The target is a DUF2383 domain-containing protein from the Fusarium fujikuroi species complex, possibly a single domain of it: MNPPRIPPVNVEIDELNWFDIQRKINIINAQVNFLRRMLRDREEILQCNSPERTERAMRAFALTRRPEGDLLQAKSRVRFLLMALIGPGDFDRPRMQELLGIAERHLDLLHDEEHAYNEMMNRYLIQMEMDQMLHDEARHQANMLRGYITQLVGEVQRLQRTRQAIAA

The starting binder is an antibody Fv: VH: QVQLVQSGAEVKKPGASVKVSCKGSGYSFKYYAIHWVRQAPGQRLEWIGEIRAYRGKTRYNQKFKGRVTLTVDISASTAYMELSSLRSEDTAVYYCARYNPFIRAFDIWGQGTLVTVSS VL: DVVMTQSPLSLPVTPGEPASISCRSSQSLLYGDDPSSLNWYLQKPGQSPQLLIYGVSIRDSGVPDRFSGSGSGTDFTLKISRVEAEDVGVYYCMQYLHLPPTFGQGTKVEIK

Here is the predicted structure of the unmutated complex.
């Protein structure tokens, strides 16, 4: 991002009267007000995009993960019912087919949950990276803006002293 | 905000096809299944099918198999339901809904799309 | 298909009075230790359905405490401890264990 455009403050002035100095002060104060609005925007990013807050949310979500054994058990049930249906055993085949349908449905439900969990974790990781990048850039820009504002306020103070000396 | 926004009402003749769109916003669309449910006048809600964008997997109620096609355009965050060979009894409000696998329920519903089939 | 049967189908109530809606499935919704996939939806006049209760008894976010769900196996109940004017609409139970997922007929709750 390019720095804000600031008019030159070192325009050559052989003689200044009170009104020329006041006009220069007014121009610089307008620039300072603009830069302060830009600085406030960066400070809001620093407050709102906390990587630590996102990390805490991710850790809390990780605690809700279903035990991995549940998925393995559901897979084993489907395999058992399939083998029972294929085999030569004297089973009630309509009942076994009904149980297989339920077991396959249950496995689908667990797969959907695991996929959503993994993708939610991935989104947290991406958000943490984005939060860190935005935070680092906002800090850098805020530091630059504070430096510019400090320089311009100092120049206003110098011009105010010069204006006051003329009035005297 | 999380929401599903459906396409507008349709009037069709028997034998035609209709394609209803369902656009998701405010969440990661491709990671959730979209289900379709309809409600004919004075009738109970009836499940049509589901599409899981992340796996490309569809399931259809046997009642509609052969006439319904569910698709998704992930880049547009939009699911589509196409119903062909329309009959007057297909007149209904058609809903899309997001399935939440953590609670096993439809937690977000579209506003509904009225499809009227009349000659 | 699993048939979900609600009772009553019409339930006029006086504001402040309790209401109770029964839902019965034609097959058990028990599957080992897994939570039953029995949900309740409310469709207010002119609106799409909205989730009220999931997992038999767990209220969705923002659902008032006056709503409670209970039941097991084939018999389920939704109770409203004190009906308010904003509770009018059609209540549906739904099972999500058996394919296809199926809904009850609906119970229309209205103010007397």
């Amino acid at each position: 991002m390019n720095p804000p455009r600031i008019p030159p403050v070192n325009v050559e002035i052989d003689e200044l009267n009170w009104f020329d100095i006041q006009r220069k002060i007014n121009i610089i104060n307008a620039q300072v007000n603009f830069l302060r609005r830009m600085l406030r925007d960066r400070e809001e990013i620093l407050q709102c995009n906390s990587p630590e807050r996102t990390e805490r949310a991710m850790r809390a979500f990780a605690l809700t993960r279903r035990p991995e054994g549940d998925l393995l058990q559901a897979k084993s049930r489907v395999r058992f019912l399939l083998m029972a249906l294929i085999g030569p055993g004297d089973f009630d085949r309509p009942r076994m087919q009904e149980l297989l349908g339920i077991a396959e449905r249950h496995l689908d439900l667990l797969h959907d949950e695991e996929h959503a969990y993994n993708e939610m974790m991935n989104r947290y990781l991406i958000q943490m990276e984005m939060d860190q990048m935005l935070h680092d850039e906002a800090r850098h820009q805020a530091n630059m803006l504070r430096g510019y504002i400090t320089q311009l306020v100092g120049e206003v103070q110098r011009l105010q002293r010069t204006r006051q000396a003329i009035a005297a | 905000q999380v929401q599903l926004v459906q396409s507008g009402a349709e009037v069709k003749k028997p034998g035609a096809s209709v394609k209803v769109s369902c656009k998701g916003s405010g969440y990661s669309f491709k990671y959730y299944a979209i289900h379709w449910v309809r409600q004919a006048p004075g009738q109970r809600l009836e499940w049509i099918g589901e599409i899981r964008a992340y796996r490309g997997k569809t399931r259809y109620n046997q009642k509609f198999k052969g006439r319904v096609t569910l698709t998704v355009d992930i880049s547009a965050s939009t699911a589509y339901m196409e119903l062909s060979s329309l009959r007057s009894e297909d007149t209904a409000v058609y809903y899309c809904a997001r399935y939440n696998p953590f609670i096993r329920a439809f937690d977000i519903w579209g506003q509904g799309t009225l499809v009227t089939v009349s000659s | 298909d699993v048939v979900m049967t609600q009772s009553p189908l019409s339930l006029p109530v006086t504001p402040g009075e309790p209401a109770s809606i029964s839902c019965r499935s034609s097959q058990s919704l028990l599957y080992g230790d897994d939570p039953s996939s029995l949900n309740w939806y409310l469709q207010k006049p002119g609106q799409s359905p909205q989730l009220l209760i999931y997992g038999v008894s767990i209220r969705d976010s923002g659902v008032p405490d006056r709503f409670s769900g209970s039941g097991s196996g084939t018999d389920f109940t939704l109770k409203i401890s004190r009906v308010e004017a904003e509770d009018v609409g059609v209540y549906y139970c739904m099972q999500y264990l058996h394919l296809p997922p199926t809904f009850g007929q609906g119970t229309k709750v209205e103010i007397k």

Residues are numbered sequentially along each chain, not by an antibody scheme. The site is mostly a helical stretch of the target, from about Ile102 to Arg123. The light-chain loops meet target Ile102, Arg105, His106 and Leu109. Heavy-chain CDR-H2 faces target Arg105, Asp108, Asp112 and His115, CDR-H3 lies around target Phe61, Glu113, Ala116 and Tyr117, and CDR-H1 reaches target Glu119 and Arg123.

All structures and binding effects here are computed, not measured. Each variant is built on the reference, meaning the best design so far, and compared with it.

What do light-chain Ser37 to Phe and light-chain Pro101 to Ile do to the strength of the complex? Ser37, in CDR-L1, has no lasting contact with the target, and Pro101, in CDR-L3, only grazes target Arg105.

They are predicted to strengthen it, and both enter the reference. Phe37 brushes target His106 and Leu109, while Ile101 stays at the fringe of target Arg105. Heavy-chain Arg104 stops packing against target Leu109, as does light-chain Tyr96 against target Arg105. These contacts do not explain the gain, and neither mutation can be credited alone.

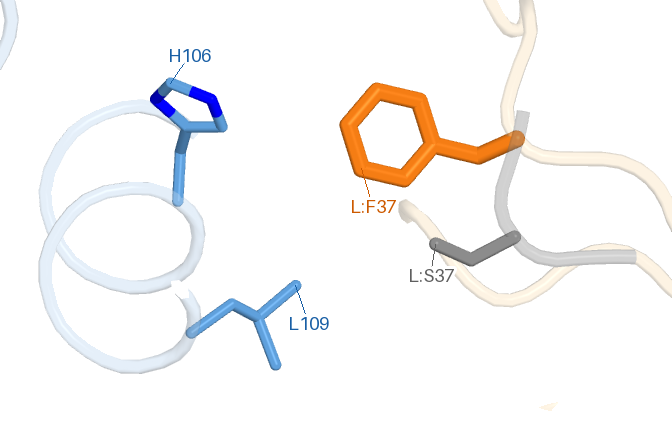
Light-chain Ser37 to Phe beside target His106 and Leu109, with the old side chain gray, the new one orange and target residues blue. Here and below, any dashes link polar atoms that lie close in one sampled model; the discussion ignores those that don't recur across predictions.

How do heavy-chain Ala53 to Pro and light-chain Ile58 to Lys affect binding strength? Ala53 is in CDR-H2 and Ile58 in CDR-L2, and neither consistently touches the target.

Predicted binding strength increases, and both mutations are carried forward. The new residues also lack stable target contacts, so the effect is probably indirect. Proline may stiffen CDR-H2, and lysine may suit an exposed position better than isoleucine, but this variant cannot separate the two.

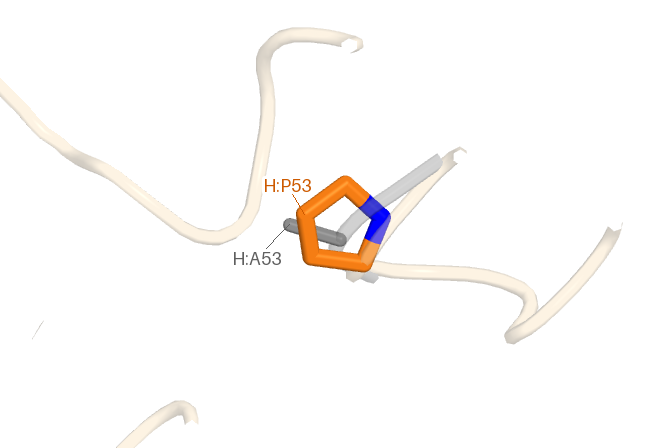
Heavy-chain Ala53 to Pro, with the old binder laid onto the new pose and no target residue near enough to draw.

Are heavy-chain Tyr54 to Lys and heavy-chain Arg104 to Thr good or bad for binding? Tyr54, in CDR-H2, hydrogen-bonds to target Asp112 and rests against target His115. Arg104, in CDR-H3, sits near the like charge of target Arg66.

Neither good nor bad, by prediction, so the reference stands. Neither new side chain holds on to the target. Heavy-chain Tyr32 and Pro101 pick up packing against target Ala116, and light-chain Asp34 forms a salt bridge with target Arg66. These gains and the relief of repulsion may offset losing the tyrosine's contacts.

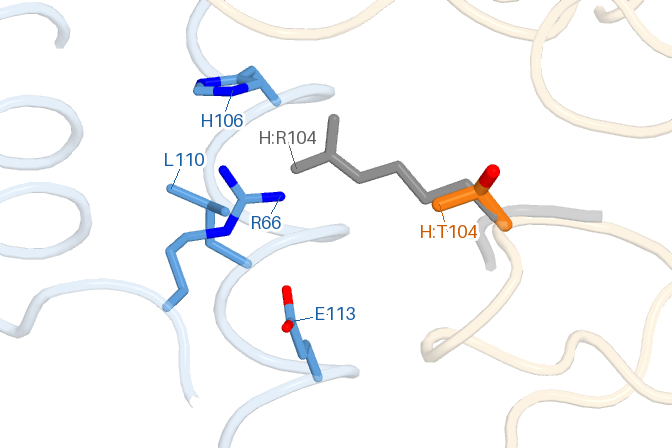
Heavy-chain Arg104 to Thr, with target Arg66, His106, Leu110 and Glu113.

What does heavy-chain Arg52 to Thr do to the interaction with the target? This CDR-H2 arginine lies against target Asp108 and Asp112 and forms a salt bridge with the latter, but is also close to positive target Arg105.

Nothing notable: the modelled interaction holds, and the reference keeps Arg52. Thr52 hardly reaches target Asp112, but heavy-chain Arg55 now pairs with that acid. Heavy-chain Pro101 also gains contact with target Ala116, and light-chain Asp34 hydrogen-bonds to target His106. A loop this rich in basic residues can apparently cover for the loss of one.

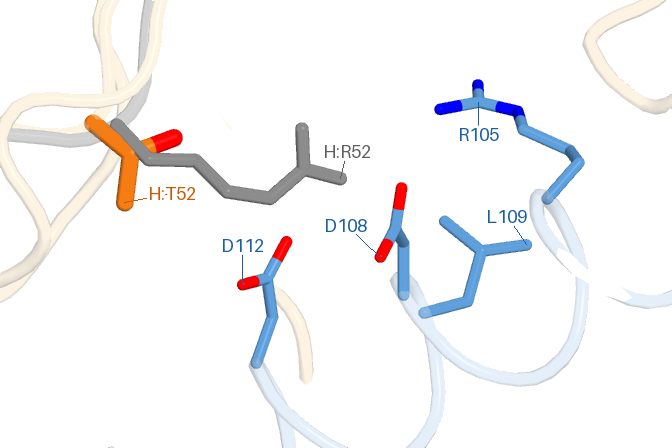
Heavy-chain Arg52 to Thr, with target Arg105, Asp108, Leu109 and Asp112.

What does heavy-chain Tyr54 to Arg do to the strength of the complex? It replaces the ring that bonds to target Asp112 and leans on target His115.

Nothing notable is predicted, and the mutation is set aside. Arg54 only skims target His115. Heavy-chain Tyr32 gains contact with target Ala116, while light-chain His98 loses its packing with target Ile102. The tyrosine's hydrogen bond seems dispensable, perhaps because a positive charge also suits this acidic region.

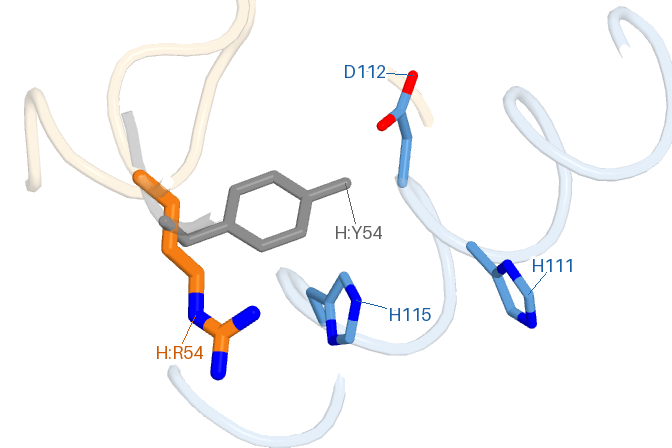
Heavy-chain Tyr54 to Arg, with target His111, Asp112 and His115.

What is the impact of heavy-chain Tyr31 to Lys and heavy-chain Phe102 to Tyr on binding strength? Tyr31, in CDR-H1, lies against target Glu119. Phe102, in CDR-H3, nestles among target Phe61, Glu113, Ala116 and Tyr117.

Computed binding strength decreases, and neither mutation is kept. Lys31 contacts target Ala116 and Glu119 but brings its positive charge near target Arg123. Tyr102 retains target Phe61 and Ala116 and hydrogen-bonds to the latter's backbone, but gives up target Glu113 and Tyr117. Gains elsewhere, including heavy-chain Arg55 against target His111, do not compensate. The hydroxyl may unseat the ring, the lysine may be repelled, or both.

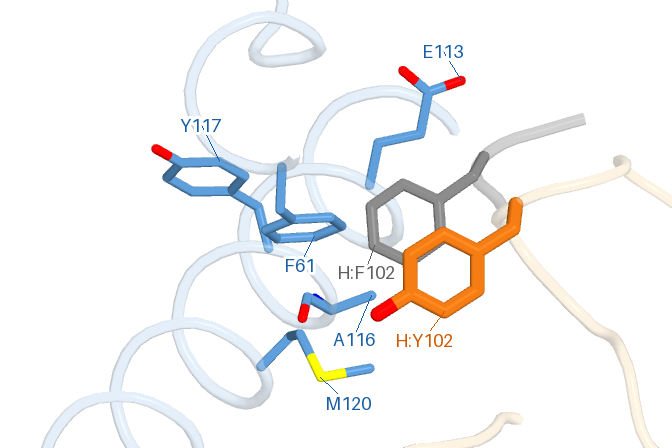
Heavy-chain Phe102 to Tyr, with target Phe61, Glu113, Ala116, Tyr117 and Met120.

Good or bad for binding: heavy-chain Arg59 to Gln with light-chain Leu97 to Tyr? Arg59, in CDR-H2, forms a salt bridge with target Asp108, and Leu97, in CDR-L3, touches target Ile102.

Neither, according to the prediction, and the reference is unchanged. Gln59 makes only glancing contact with target Asp108, while Tyr97 still covers target Ile102. Heavy-chain Tyr32 and Arg104 add packing with target Ala116 and Leu109, respectively. The lost bridge may be worth little, or the other changes may balance it.

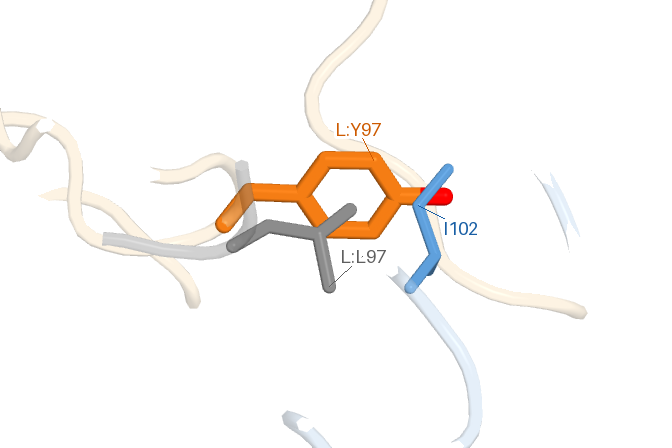
Light-chain Leu97 to Tyr, with target Ile102.

What does light-chain Tyr96 to Asp do to the interaction? In the reference, this CDR-L3 ring rests on target Leu109.

It is predicted to tighten the interaction, and this variant becomes the reference. Asp96 hydrogen-bonds through its backbone to target Arg105. Heavy-chain Tyr32 and Lys57 gain packing with target Ala116 and Asp108, respectively, although heavy-chain Arg59 nears the like charge of target Arg105 and light-chain His98 leaves target Ile102. The gain belongs to this single mutation. Its negative charge probably helps accommodate target Arg105 among the binder's own arginines, though this structure shows no direct salt bridge from Asp96.

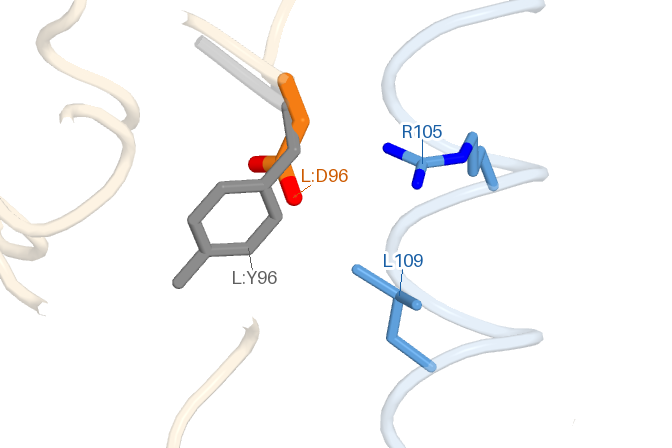
Light-chain Tyr96 to Asp, with target Arg105 and Leu109.

What do heavy-chain Ile34 to Met and light-chain Tyr31 to Phe do to the strength of the complex? Ile34, in CDR-H1, makes no regular target contact. Tyr31, in CDR-L1, lies against target Arg77, Ile102 and His106.

The predicted strength hardly changes, so neither is adopted. Met34 likewise stays off the target. Phe31 keeps the ring's partners and adds target Ala103, while light-chain Asp96 forms a salt bridge with target Arg105. The tyrosine hydroxyl appears unnecessary for this packing.

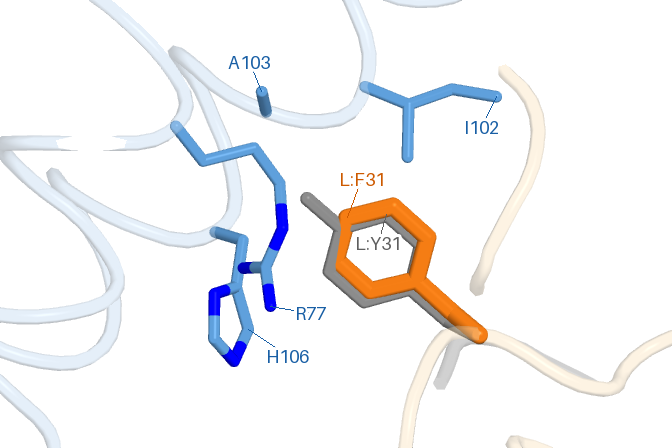
Light-chain Tyr31 to Phe, with target Arg77, Ile102, Ala103 and His106.

How does binding strength respond to heavy-chain Tyr54 to Arg together with heavy-chain Tyr99 to Phe? Tyr54 engages target Asp112 and His115, and Tyr99, in CDR-H3, sits against target Leu109.

Predicted binding strength is essentially unaffected, and the reference stays. Arg54 now packs with and hydrogen-bonds to target His115, and Phe99 keeps target Leu109. Heavy-chain Arg104 gains contact with target Leu109 and trades proximity to target Arg66 for proximity to target Arg105, which pairs with light-chain Asp96. Each replacement plausibly preserves enough of the old role.

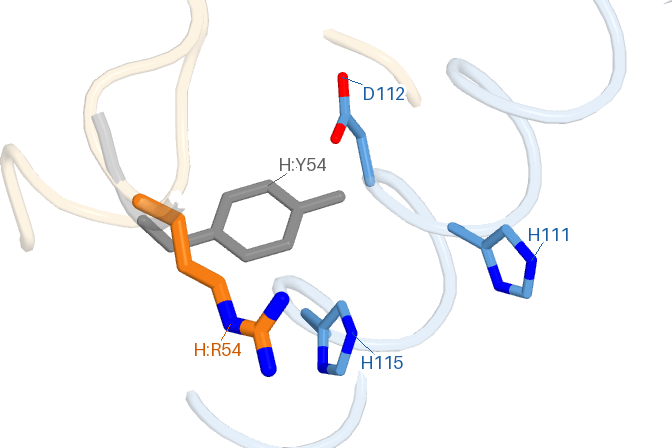
Heavy-chain Tyr54 to Arg, shown beside target His111, Asp112 and His115.

Is heavy-chain Pro101 to Trp good or bad for binding? This CDR-H3 proline presses against target Asp112 and Glu113.

Bad, by a large predicted margin, and the proline stays. The variant yields no reliable model of the complex, so its contacts cannot be described. Tryptophan may be too bulky this close to the helix, and losing proline's constraint may also reshape the loop that carries heavy-chain Phe102.

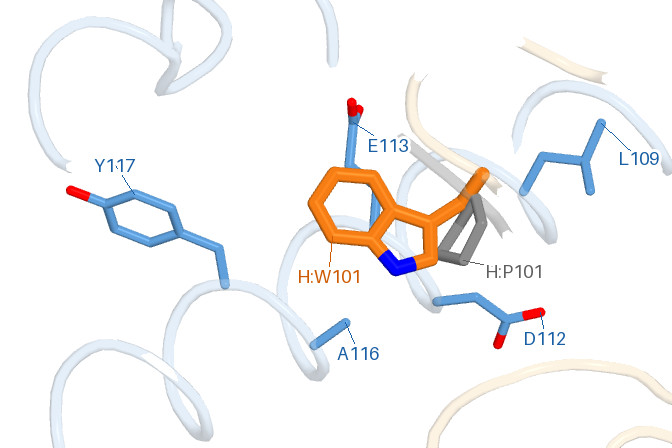
Heavy-chain Pro101 to Trp, with target Leu109, Asp112, Glu113, Ala116 and Tyr117.

What do light-chain Tyr31 to Asp and light-chain Phe37 to His do to the interaction? Tyr31 spans target Arg77, Ile102 and His106, while Phe37 just brushes target His106 and Leu109.

The interaction is expected to hold about level, and neither mutation is retained. Asp31 exchanges the ring's packing for a salt bridge with target Arg77, and His37 has no persistent target contact. Among other gains, light-chain His98 hydrogen-bonds to target Glu98 and light-chain Asp96 pairs with target Arg105. Polar contacts may make up for the lost packing.

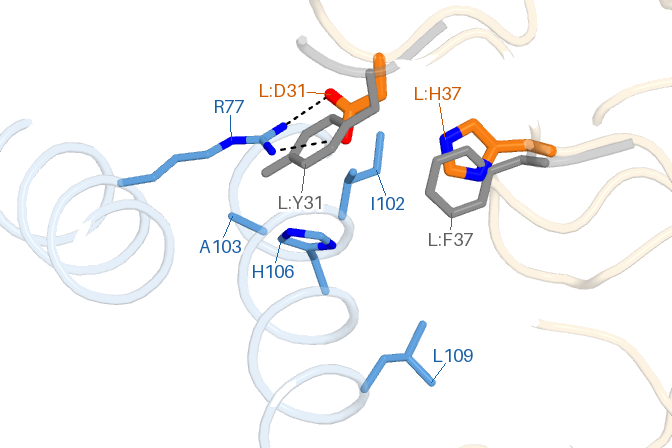
Light-chain Tyr31 to Asp and Phe37 to His, with target Arg77, Ile102, Ala103, His106 and Leu109.

What does heavy-chain Tyr31 to Glu do to the strength of the complex? In the current reference, the ring lies along target His115, Ala116 and Glu119.

Nothing notable in the prediction, so the tyrosine remains. Glu31 hydrogen-bonds to target His115 and still contacts target Ala116 and Glu119, while heavy-chain Arg52 loses its packing with target Asp108. The new bond may roughly cancel the repulsion between the two glutamates.

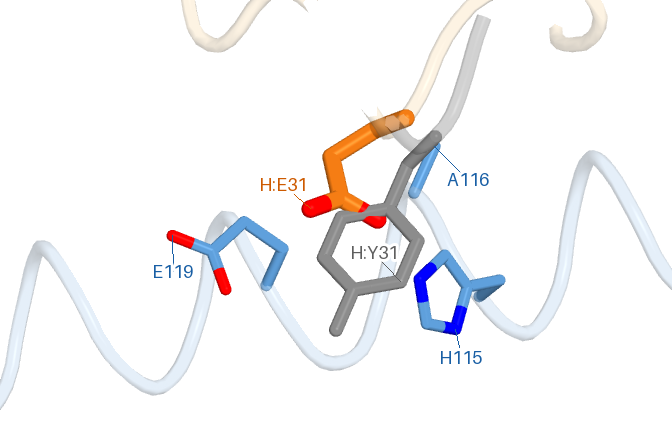
Heavy-chain Tyr31 to Glu, with target His115, Ala116 and Glu119.

What impact do heavy-chain Glu50 to His and light-chain Phe37 to Ile have on binding strength? Glu50, in CDR-H2, forms a salt bridge with target Arg105, and Phe37 lightly touches target His106 and Leu109.

Predicted binding strength decreases sharply, and both are discarded. His50 scarcely meets target Arg105, and Ile37 makes no stable target contact. Target Asp108 loses its bridge to heavy-chain Arg55 and its packing with heavy-chain Lys57. A new bridge from light-chain Asp96 to target Arg105 does not rescue the variant. Losing Glu50 is the likelier cause, since an earlier variant tolerates histidine in place of Phe37, but neither mutation is tested alone.

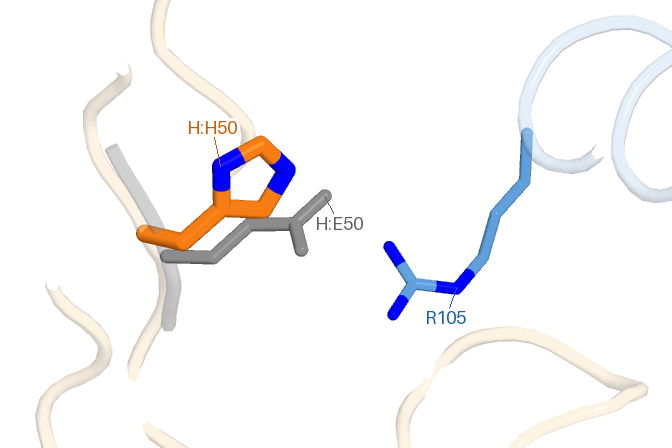
Heavy-chain Glu50 to His, with target Arg105.

The best design overall carries heavy-chain Ala53 to Pro and light-chain Ser37 to Phe, Ile58 to Lys, Tyr96 to Asp and Pro101 to Ile: VH: QVQLVQSGAEVKKPGASVKVSCKGSGYSFKYYAIHWVRQAPGQRLEWIGEIRPYRGKTRYNQKFKGRVTLTVDISASTAYMELSSLRSEDTAVYYCARYNPFIRAFDIWGQGTLVTVSS VL: DVVMTQSPLSLPVTPGEPASISCRSSQSLLYGDDPSFLNWYLQKPGQSPQLLIYGVSKRDSGVPDRFSGSGSGTDFTLKISRVEAEDVGVYYCMQDLHLPITFGQGTKVEIK

Its predicted binding is far better than that of the start, with moderate confidence in the modelled interface.

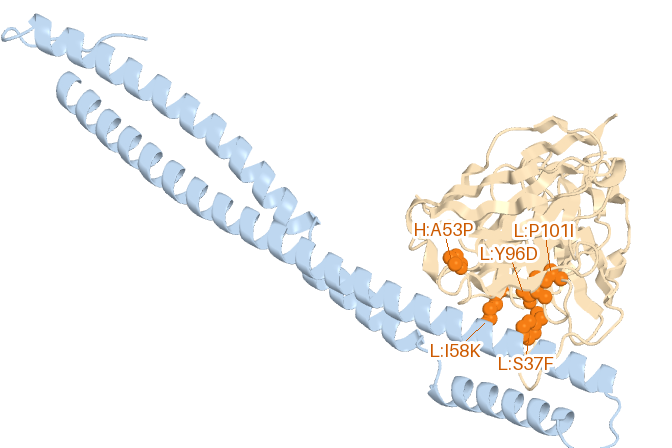
The whole final complex, with the target pale blue, the binder pale orange and side chains that differ from the start as orange spheres.

For this target, the predictions favor acidic residues around target Arg105, at heavy-chain 50 and light-chain 96. They favor a basic CDR-H2 facing target Asp108 and Asp112, though heavy-chain Arg52 or Arg59 can be spared. In CDR-H3 they favor compact heavy-chain Pro101 against the helix and, less certainly, an unmodified phenyl ring at heavy-chain 102 beside target Phe61 and Tyr117. Light-chain Phe37 with Ile101, and heavy-chain Pro53 with light-chain Lys58, are supported only as pairs. Heavy-chain 31 and 54 and light-chain 31 accept some charged replacements without predicted gain. The predictions argue against tryptophan at heavy-chain 101 and, from paired mutations, against removing the acid at heavy-chain 50 or combining lysine at heavy-chain 31 with tyrosine at heavy-chain 102.